# An antibody Fv against integration host factor subunit alpha

## The starting design and how it sits

The starting design is an antibody Fv directed at the alpha subunit of integration host factor, a bacterial DNA-bending protein. All structures here are models, and every effect on binding is a prediction drawn from them rather than a measurement.

Target: MTLTKAHIVEALFAQNIFTKPESAQIIDTLFELIKQSLQNGEEVLIRGFGKFSVREKQGRRGRNPQTGEQMTLAPRKVVTYKCSNVLRAGMNGRDE

Starting design: VH: EVKLLESGPGLVAPSESLSITCTISGFLNIFSEVSWIRQPPGKGLEWLGVIIILDFKRFNSLFKSRLSITRDNSKSQVFLEMDSLQTDDTAMYYCAKADLDIPMAYWGQGTSVTVSS VL: EIVMTQSPKFMSTSIGDRVNITCKATQNIGIFVTWYQQKPGQSPQALIFLASFRNTGVPARFTGSGSGTDFTLTINNVKSEDLADYFCLQHYNPEMTFGSGTKLEIK

Backbone model:
């Protein structure tokens, strides 16, 4: 089963601190702040979980495999994730 | 690549307040975690407090009533305020930034603060 | 508050020796210990994190072990550049605490 935003909202609501609309708003705000940081080229660090970074990939020249026509792949920004060792160890049970 | 630089007053009179600025190369945002630490001359390290995600703060309970930590992400700066200084507050003051699994991964060079009349 | 009791306070050793520095926590803190090295006139640097992982650039002669309440930093084949103060840090709870420190001197 895939964990969804709705599942996270339900989990927060189950703590009996916030109403369901409040829980949804808290989760929406969290993701919006993450998106804003990444859109600005900034890192999102969650210690013990991992780090999201933004990198630019250079444009390059390529060839359309169907037509043989030369084409240019535009520069773009991508998000990368580096897993914390706490999480990696929990997943694998090994590695340094 | 991450570098931190503390800037403070050097000399402070007793009972006055201390303000120190930590300037961080790169970026600082609402997810960044920055701690303040001090070291009295010839003594060990004392963790003072931290500013973490969404500007939540945690303080060493011995100093909590005298400390304030704030930040300005647009200037990539974190600020330490400490009230009612006494001579035993004389120390080297450091800021430090977390990375992944290390709570104080990158340290500034420190700024010396002397409390003397 | 979680107290980290660090020992010894001072240690004098010879080049090539094996050195053990210990920290004991007042409660179970899992593996949430970082070891710092502070050479004379320098800022601290992280050596070992999560009790046993070496930070980037740290020589293999530095090892960390332990979990729960008892933690050990081991320096194998001590070298002259290992002259420093060493501190453990617990970061299990939001109020982090350092051990009192160990001054390592080289004969």
């Amino acid at each position: 089963m895939t964990l969804t935003k709705a599942h996270i909202v339900e989990a927060l609501f189950a703590q009996n601190i916030f109403t369901k609309p409040e829980s949804a708003q808290i989760i929406d705000t969290l993701f919006e702040l993450i998106k804003q940081s990444l859109q600005n080229g900034e890192e999102v660090l969650i210690r013990g979980f991992g780090k999201f970074s933004v990198r630019e990939k250079q444009g390059r020249r390529g060839r359309n495999p169907q037509t043989g026509e030369q084409m240019t792949l535009a520069p773009r920004k991508v998000v990368t994730y580096k897993c914390s060792n706490v999480l990696r160890a929990g997943m694998n049970g090994r590695d340094e | 690549e991450v570098k931190l630089l503390e800037s403070g007053p050097g000399l402070v009179a007793p009972s006055e307040s201390l303000s120190i600025t930590c300037t961080i190369s790169g970026f600082l945002n609402i997810f960044s975690e920055v701690s303040w630490i001090r070291q009295p001359p010839g003594k060990g390290l004392e963790w003072l407090g931290v500013i973490i995600i969404l500007d939540f703060k945690r303080f060493n309970s011995l100093f909590k009533s005298r400390l304030s930590i704030t930040r300005d992400n647009s200037k990539s700066q974190v600020f330490l305020e400490m009230d009612s200084l006494q001579t035993d507050d004389t120390a080297m003051y450091y800021c430090a930034k977390a990375d992944l699994d290390i709570p104080m991964a990158y340290w500034g060079q420190g700024t010396s603060v002397t409390v003397s009349s | 508050e979680i107290v980290m009791t660090q020992s010894p306070k001072f240690m004098s050793t010879s080049i090539g020796d094996r050195v053990n520095i210990t920290c004991k926590a007042t409660q179970n803190i899992g593996i949430f210990v970082t070891w710092y090295q502070q050479k004379p006139g320098q800022s601290p640097q992280a050596l070992i994190f999560l009790a046993s992982f070496r930070n980037t650039g740290v020589p293999a002669r530095f090892t960390g072990s332990g979990s729960g309440t008892d933690f050990t930093l081991t320096i194998n084949n001590v070298k002259s550049e290992d002259l420093a103060d060493y501190f453990c840090l617990q970061h299990y709870n939001p109020e982090m605490t350092f051990g009192s420190g160990t001054k390592l001197e080289i004969k």

Numbering runs sequentially along each chain, without an antibody numbering scheme. Antibody residues are marked heavy-chain or light-chain, and unmarked residues belong to the target.

In CDR-H1, heavy-chain Phe27 and Asn29 lie against the loop carrying Glu42 and Glu43. Heavy-chain Ile30 touches Leu33, and heavy-chain Phe31 rests on Leu33, Ile34 and Ser37 of a helix and on Val44 of a strand. Heavy-chain Glu33 forms a salt bridge with Arg47.

In CDR-H3, heavy-chain Asp99 pairs with Lys51, heavy-chain Leu100 lies across Gly50, Lys82 and Ser84, and heavy-chain Asp101 hydrogen-bonds to Asn85 at the start of another helix. CDR-L2 meets that helix too, with light-chain Leu50 on Val86 and light-chain Phe53 on Asn85.

Each candidate is made from the working design, meaning the best so far, and compared with it.

## CDR-H1 at the acidic loop

The first candidate carries heavy-chain N29V. The original asparagine sits against Glu42 and hydrogen-bonds to the backbone of Glu43. The mutation is computed to be unfavorable, and the starting design stays. No reliable pose emerges, so the valine's contacts are unknown. A plausible reason is that a hydrocarbon side chain cannot replace an amide as a hydrogen-bond partner for this polar loop.

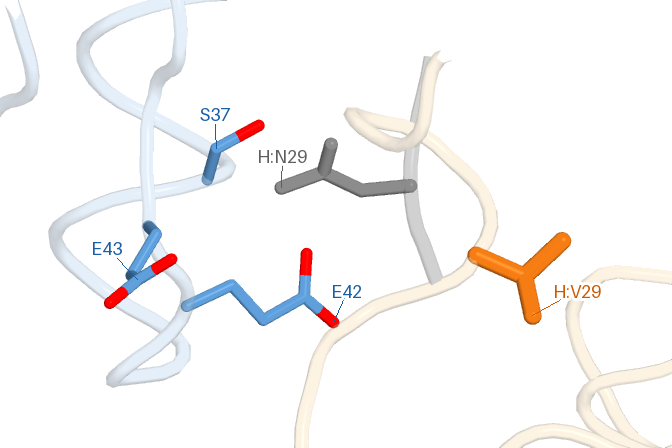
Heavy-chain N29V laid onto the earlier design's pose near Ser37, Glu42 and Glu43, with the old side chain gray, the new one orange and target residues blue. Only one of the repeated predictions is pictured each time, with dashes for its possible hydrogen bonds; some don't hold up in repeat predictions, and the text doesn't count them.

## CDR-H3 and its surroundings

The next candidate combines heavy-chain L100P with light-chain F53H and M96F. The leucine covers Gly50, Lys82 and Ser84, the phenylalanine touches Asn85, and the methionine in CDR-L3 only grazes Arg47. This is a far poorer predicted binder, and it is dropped. The model cannot place it with confidence. Proline may distort CDR-H3 while shortening its reach, but either light-chain mutation could also contribute.

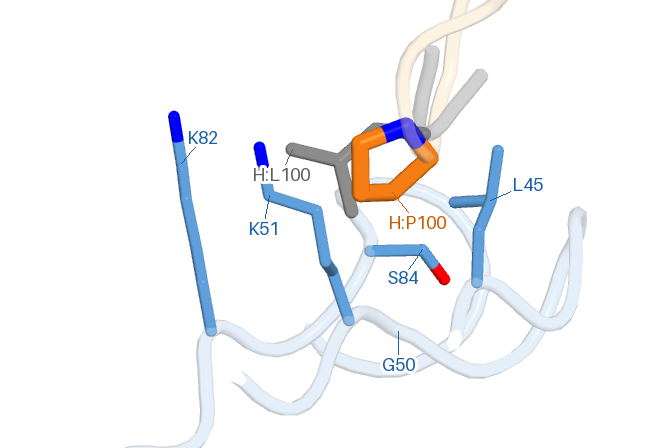
Heavy-chain L100P, shown with Leu45, Gly50, Lys51, Lys82 and Ser84.

Heavy-chain D101V replaces the aspartate that lies against Ser84 and Asn85 and hydrogen-bonds to both the backbone and the side chain of Asn85. The modelled interface deteriorates sharply, so the aspartate stays. Again there is no trustworthy pose. The first turn of a helix exposes backbone NH groups that a carboxylate suits well, and valine would probably leave them without a partner.

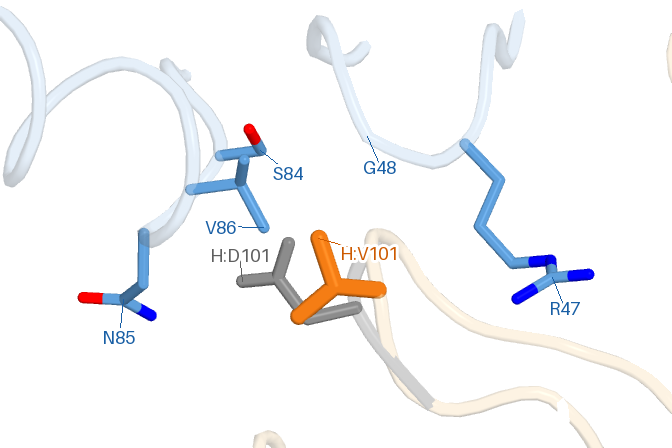
Heavy-chain D101V laid onto the earlier design's pose, with Arg47, Gly48, Ser84, Asn85 and Val86.

Heavy-chain F27Y, D99S and D101Y are then made together. The old residues provide, respectively, packing on Glu42 and Glu43, the salt bridge to Lys51, and the hydrogen bonds to Asn85. The candidate is expected to be a much weaker binder and is set aside. Its pose is too uncertain to read. Losing heavy-chain Asp101 is a reasonable suspect given the valine result, although the separate effects cannot be told apart.

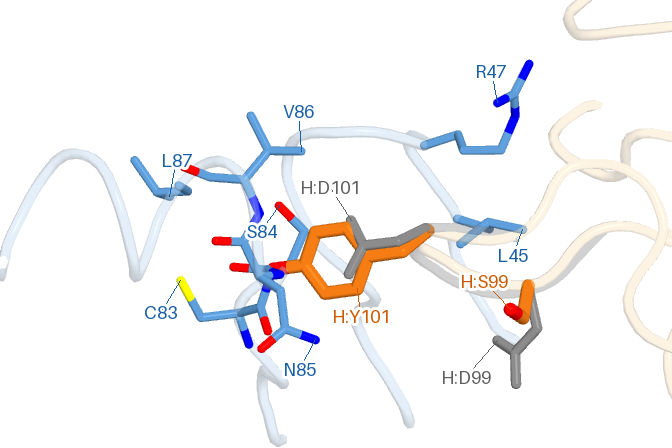
Heavy-chain D101Y and D99S laid onto the earlier design's pose, with Leu45, Arg47 and the stretch from Cys83 to Leu87.

## The light chain at Asn85 and Val86

Light-chain F49R changes a framework phenylalanine that makes only glancing contact with Asn85. Predicted binding is essentially unchanged, and the mutation is not adopted. The arginine hydrogen-bonds to Asn85, but heavy-chain Asp101 loses its bond to that side chain, and heavy-chain Phe31 loses contact with Ser37. The new bond seems to substitute for an existing one, with no net benefit.

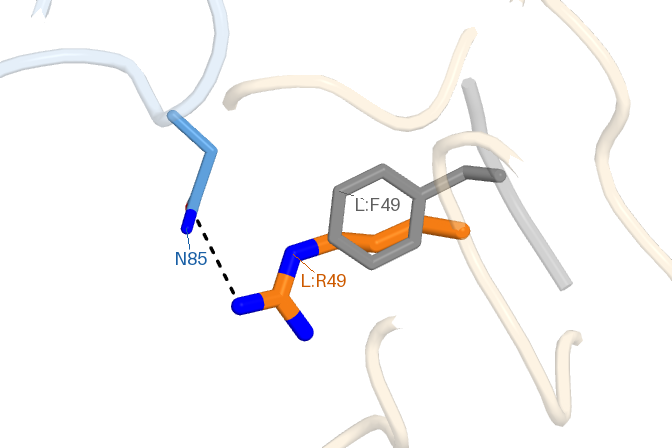
Light-chain F49R beside Asn85.

Next door, light-chain L50I alters the leucine resting on Val86. The computed effect is neutral, and leucine remains. Isoleucine touches the same valine, which suggests that this contact is indifferent to where the side chain branches.

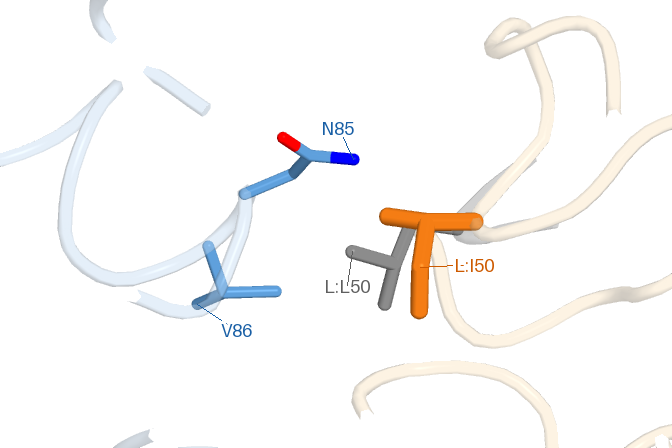
Light-chain L50I with Asn85 and Val86.

## The heavy chain from Glu42 to Lys51

Heavy-chain F27M exchanges the ring lying on Glu42 and Glu43 for a flexible, unbranched side chain. The modelled interface improves, and this candidate becomes the working design.

Methionine packs against Glu42 alone, and the other changes lie farther away. Heavy-chain Leu100 gains a backbone-to-backbone hydrogen bond with Gly48, and heavy-chain Pro103 meets Arg47. Meanwhile heavy-chain Phe31 loses its packing on Ser37, and heavy-chain Glu33 its packing on Arg47. The local contacts do not explain the gain, but a more pliable side chain may let CDR-H3 settle better.

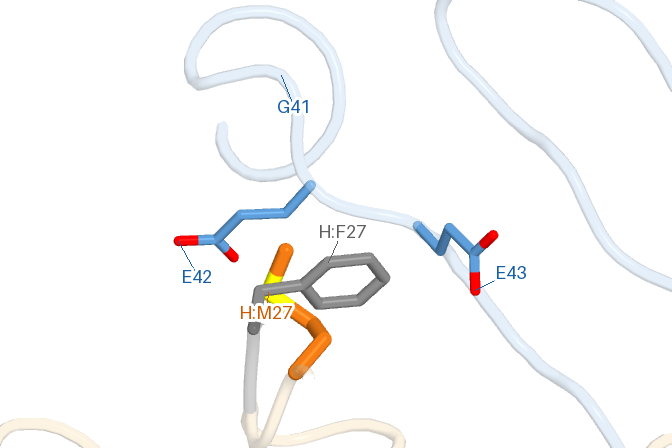
Heavy-chain F27M beside Gly41, Glu42 and Glu43.

Heavy-chain D99S is now tested alone. In the working design the aspartate only brushes Leu45, Arg47 and Lys51, without its original salt bridge. The candidate is a comparable predicted binder and is not carried forward. Serine keeps faint contact with Leu45 and Arg47, so the charge appears to contribute little in this pose.

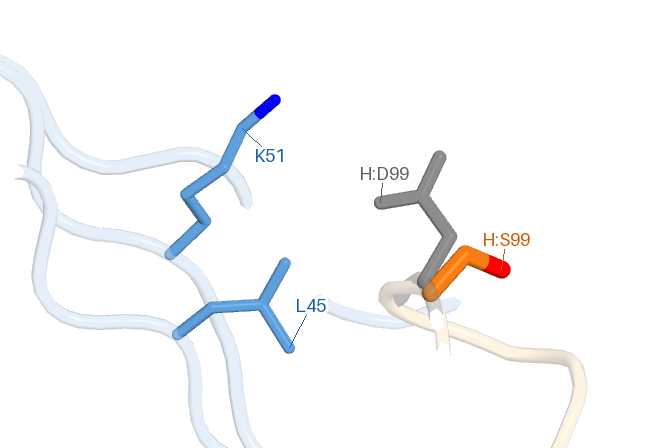
Heavy-chain D99S with Leu45 and Lys51.

## The light chain at Arg94 and Arg47

In CDR-L1, light-chain I31F replaces an isoleucine that scarcely reaches Arg94. The mutation is computed to be favorable and joins heavy-chain F27M in the working design. The ring packs on Arg94, which also gains hydrogen bonds to light-chain Ser52 and the backbone of light-chain Leu50. An aromatic face is a good partner for the flat, charged end of arginine, and it may hold this loop residue where CDR-L2 can engage it.

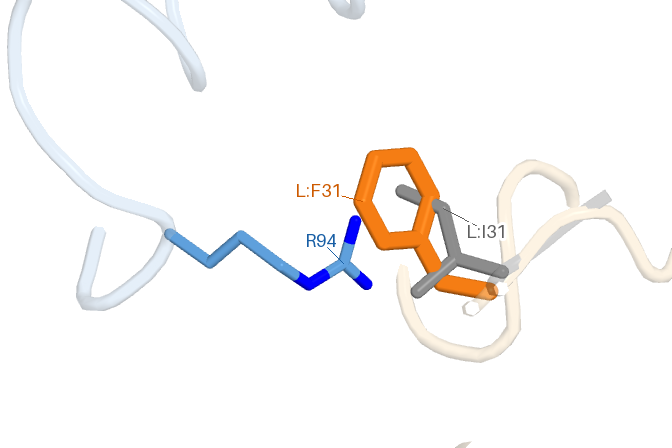
Light-chain I31F beside Arg94.

Light-chain M96W puts a large ring in place of the methionine at the fringe of Arg47. The modelled interface is about as good as before, so methionine stays. Tryptophan does pack on Arg47, as does heavy-chain Glu33, and heavy-chain Leu100 reaches Leu45. However, light-chain His91 loses a hydrogen bond to Arg47, and heavy-chain Ile53 leaves Ile46. The gains and losses plausibly cancel.

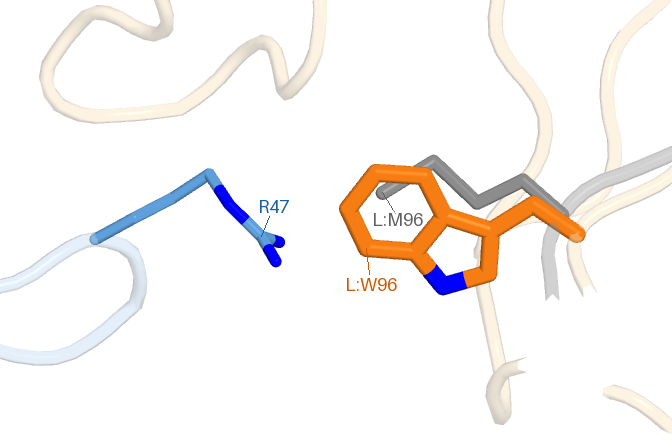
Light-chain M96W beside Arg47.

## The strands and the Leu33 helix

Heavy-chain L100Y changes the leucine that covers Gly50, Lys82 and Ser84 and bonds through its backbone to Gly48. A weaker binder is expected, and leucine is retained.

Tyrosine lies on Lys51 and Lys82, giving up Gly50, Ser84 and the Gly48 bond, while heavy-chain Ile53 loses Ile46. There are gains elsewhere: heavy-chain Asn29 bonds to Glu42, heavy-chain Glu33 packs on Arg47, and heavy-chain Asp99 recovers its salt bridge to Lys51. These apparently do not compensate for a ring that may be too long to let the loop sit close.

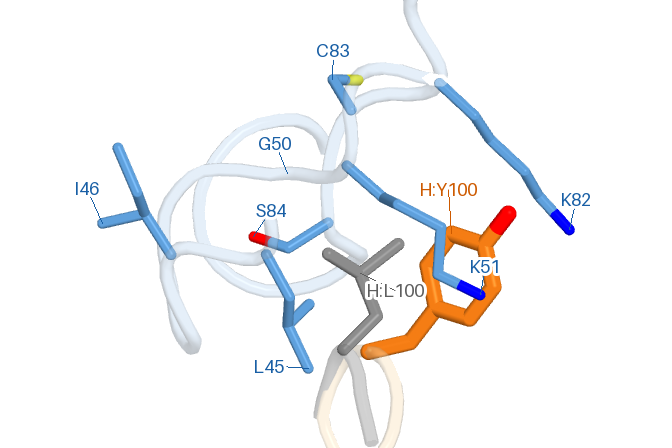
Heavy-chain L100Y with Leu45, Ile46, Gly50, Lys51, Lys82, Cys83 and Ser84.

Heavy-chain F31K substitutes lysine for the phenylalanine seated on Leu33, Ile34 and Val44. This is computed to be highly unfavorable and is discarded. No dependable pose remains. The likely cost is the loss of aromatic packing, together with a charge placed against a hydrophobic patch that cannot neutralize it.

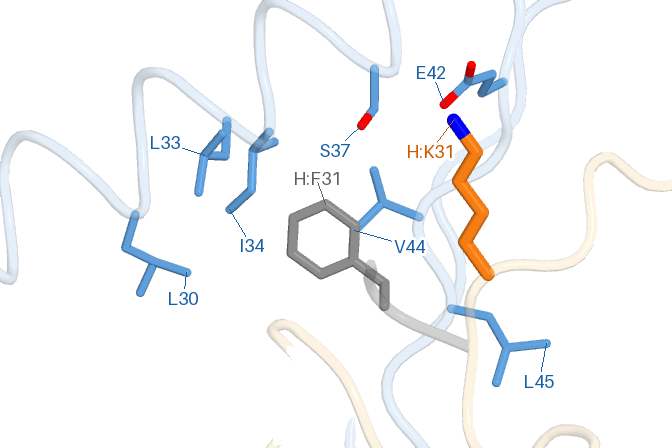
Heavy-chain F31K laid onto the earlier design's pose, with Leu30, Leu33, Ile34, Ser37, Glu42, Val44 and Leu45.

## Around Arg94 and the Asn85 helix

Light-chain F31W enlarges the ring that rests on Arg94. Predicted binding holds roughly level, and phenylalanine stays. Tryptophan keeps Arg94 and extends to Val86 and Ala89, while heavy-chain Leu100 picks up Leu45. Either ring seems sufficient for the arginine, and the contacts do not show why the extra coverage brings no gain.

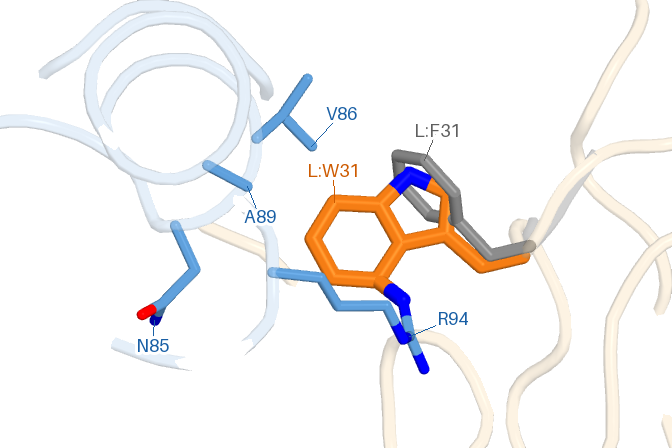
Light-chain F31W with Asn85, Val86, Ala89 and Arg94.

Light-chain S52T adds a methyl group to the serine that hydrogen-bonds to Arg94. It makes no appreciable computed difference and is not kept. Threonine preserves the bond, and the methyl apparently neither helps nor obstructs.

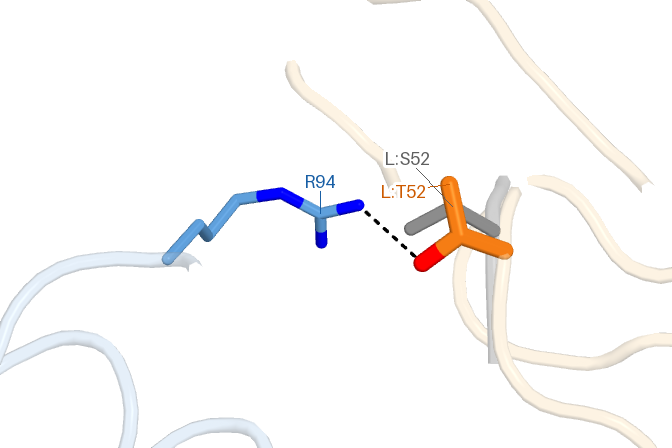
Light-chain S52T beside Arg94.

Heavy-chain D101P replaces the aspartate that still packs on Asn85 and bonds to its backbone and side chain. The result is a far poorer predicted binder, leaving the working design as it is. The complex cannot be modelled reliably. Like valine and tyrosine, proline lacks the carboxylate that probably secures the start of this helix, and it may also strain the loop.

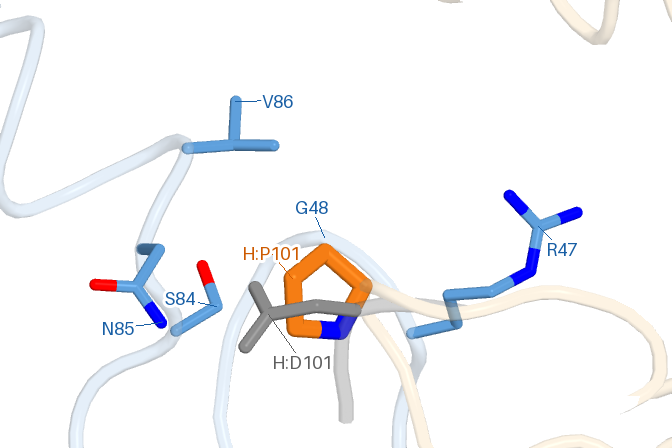
Heavy-chain D101P laid onto the earlier design's pose, with Arg47, Gly48, Ser84, Asn85 and Val86.

## Across CDR-H1, CDR-H3 and CDR-L2

Heavy-chain F31W and L100I are combined with light-chain L50G. Beforehand, heavy-chain Phe31 sits on Leu33, Ile34 and Val44, and heavy-chain Leu100 covers Gly50, Lys82 and Ser84 while bonding to Gly48. Light-chain Leu50 touches Asn85 and Val86 and bonds to Arg94 through its backbone. The candidate is expected to be a stronger binder, and all three mutations enter the working design.

Tryptophan keeps the old contacts, adds Leu30 and Leu45, and hydrogen-bonds to Ser37. Isoleucine retains the leucine's contacts and adds Leu45 and Lys51. Glycine gives up the side-chain packing but preserves the Arg94 bond.

Elsewhere, heavy-chain Leu54 meets Leu33, heavy-chain Glu33 packs on Arg47, and heavy-chain Ile53 leaves Ile46. Heavy-chain Asp101 trades its packing and side-chain bond with Asn85 for a bond to Ser84, still holding the Asn85 backbone. Fuller coverage of the hydrophobic surface is a plausible explanation, but no single mutation can be credited.

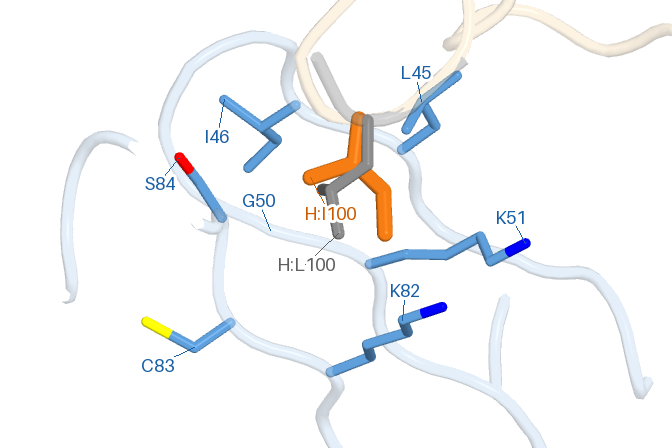
Heavy-chain L100I with Leu45, Ile46, Gly50, Lys51, Lys82, Cys83 and Ser84.

## The resulting design

This last candidate is the best overall, carrying heavy-chain F27M, F31W and L100I with light-chain I31F and L50G. Its interface is modelled with confidence, and it is a far better predicted binder than the starting design.

Final design: VH: EVKLLESGPGLVAPSESLSITCTISGMLNIWSEVSWIRQPPGKGLEWLGVIIILDFKRFNSLFKSRLSITRDNSKSQVFLEMDSLQTDDTAMYYCAKADIDIPMAYWGQGTSVTVSS VL: EIVMTQSPKFMSTSIGDRVNITCKATQNIGFFVTWYQQKPGQSPQALIFGASFRNTGVPARFTGSGSGTDFTLTINNVKSEDLADYFCLQHYNPEMTFGSGTKLEIK

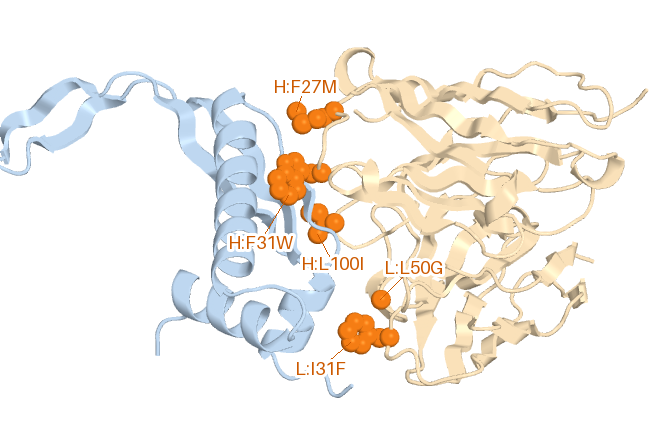
The final complex, with the target pale blue, the binder pale orange and the side chains that differ from the start as orange spheres.

## What this target wants from a binder

The predictions favor a large aromatic at heavy-chain 31, against the patch around Leu33, Ile34 and Val44, and a branched aliphatic at heavy-chain 100, close to Gly50 and Lys82 with its backbone bonded to Gly48. They favor aspartate at heavy-chain 101 facing the Asn85 backbone. At the acidic loop they prefer asparagine to valine at heavy-chain 29 and methionine to phenylalanine at heavy-chain 27.

For Arg94, they favor an aromatic at light-chain 31, supported by the backbone of light-chain 50 and a hydroxyl at light-chain 52. Heavy-chain 99 and light-chain 49 and 96 tolerate the single substitutions tried, without a predicted gain.

The models argue against lysine on the hydrophobic patch, tyrosine at heavy-chain 100, and giving up the carboxylate at heavy-chain 101. Proline at heavy-chain 100 is also suspect, though it is tested only in combination. Any new contact should be weighed against those it displaces, since extra contacts alone often leave predicted binding unchanged.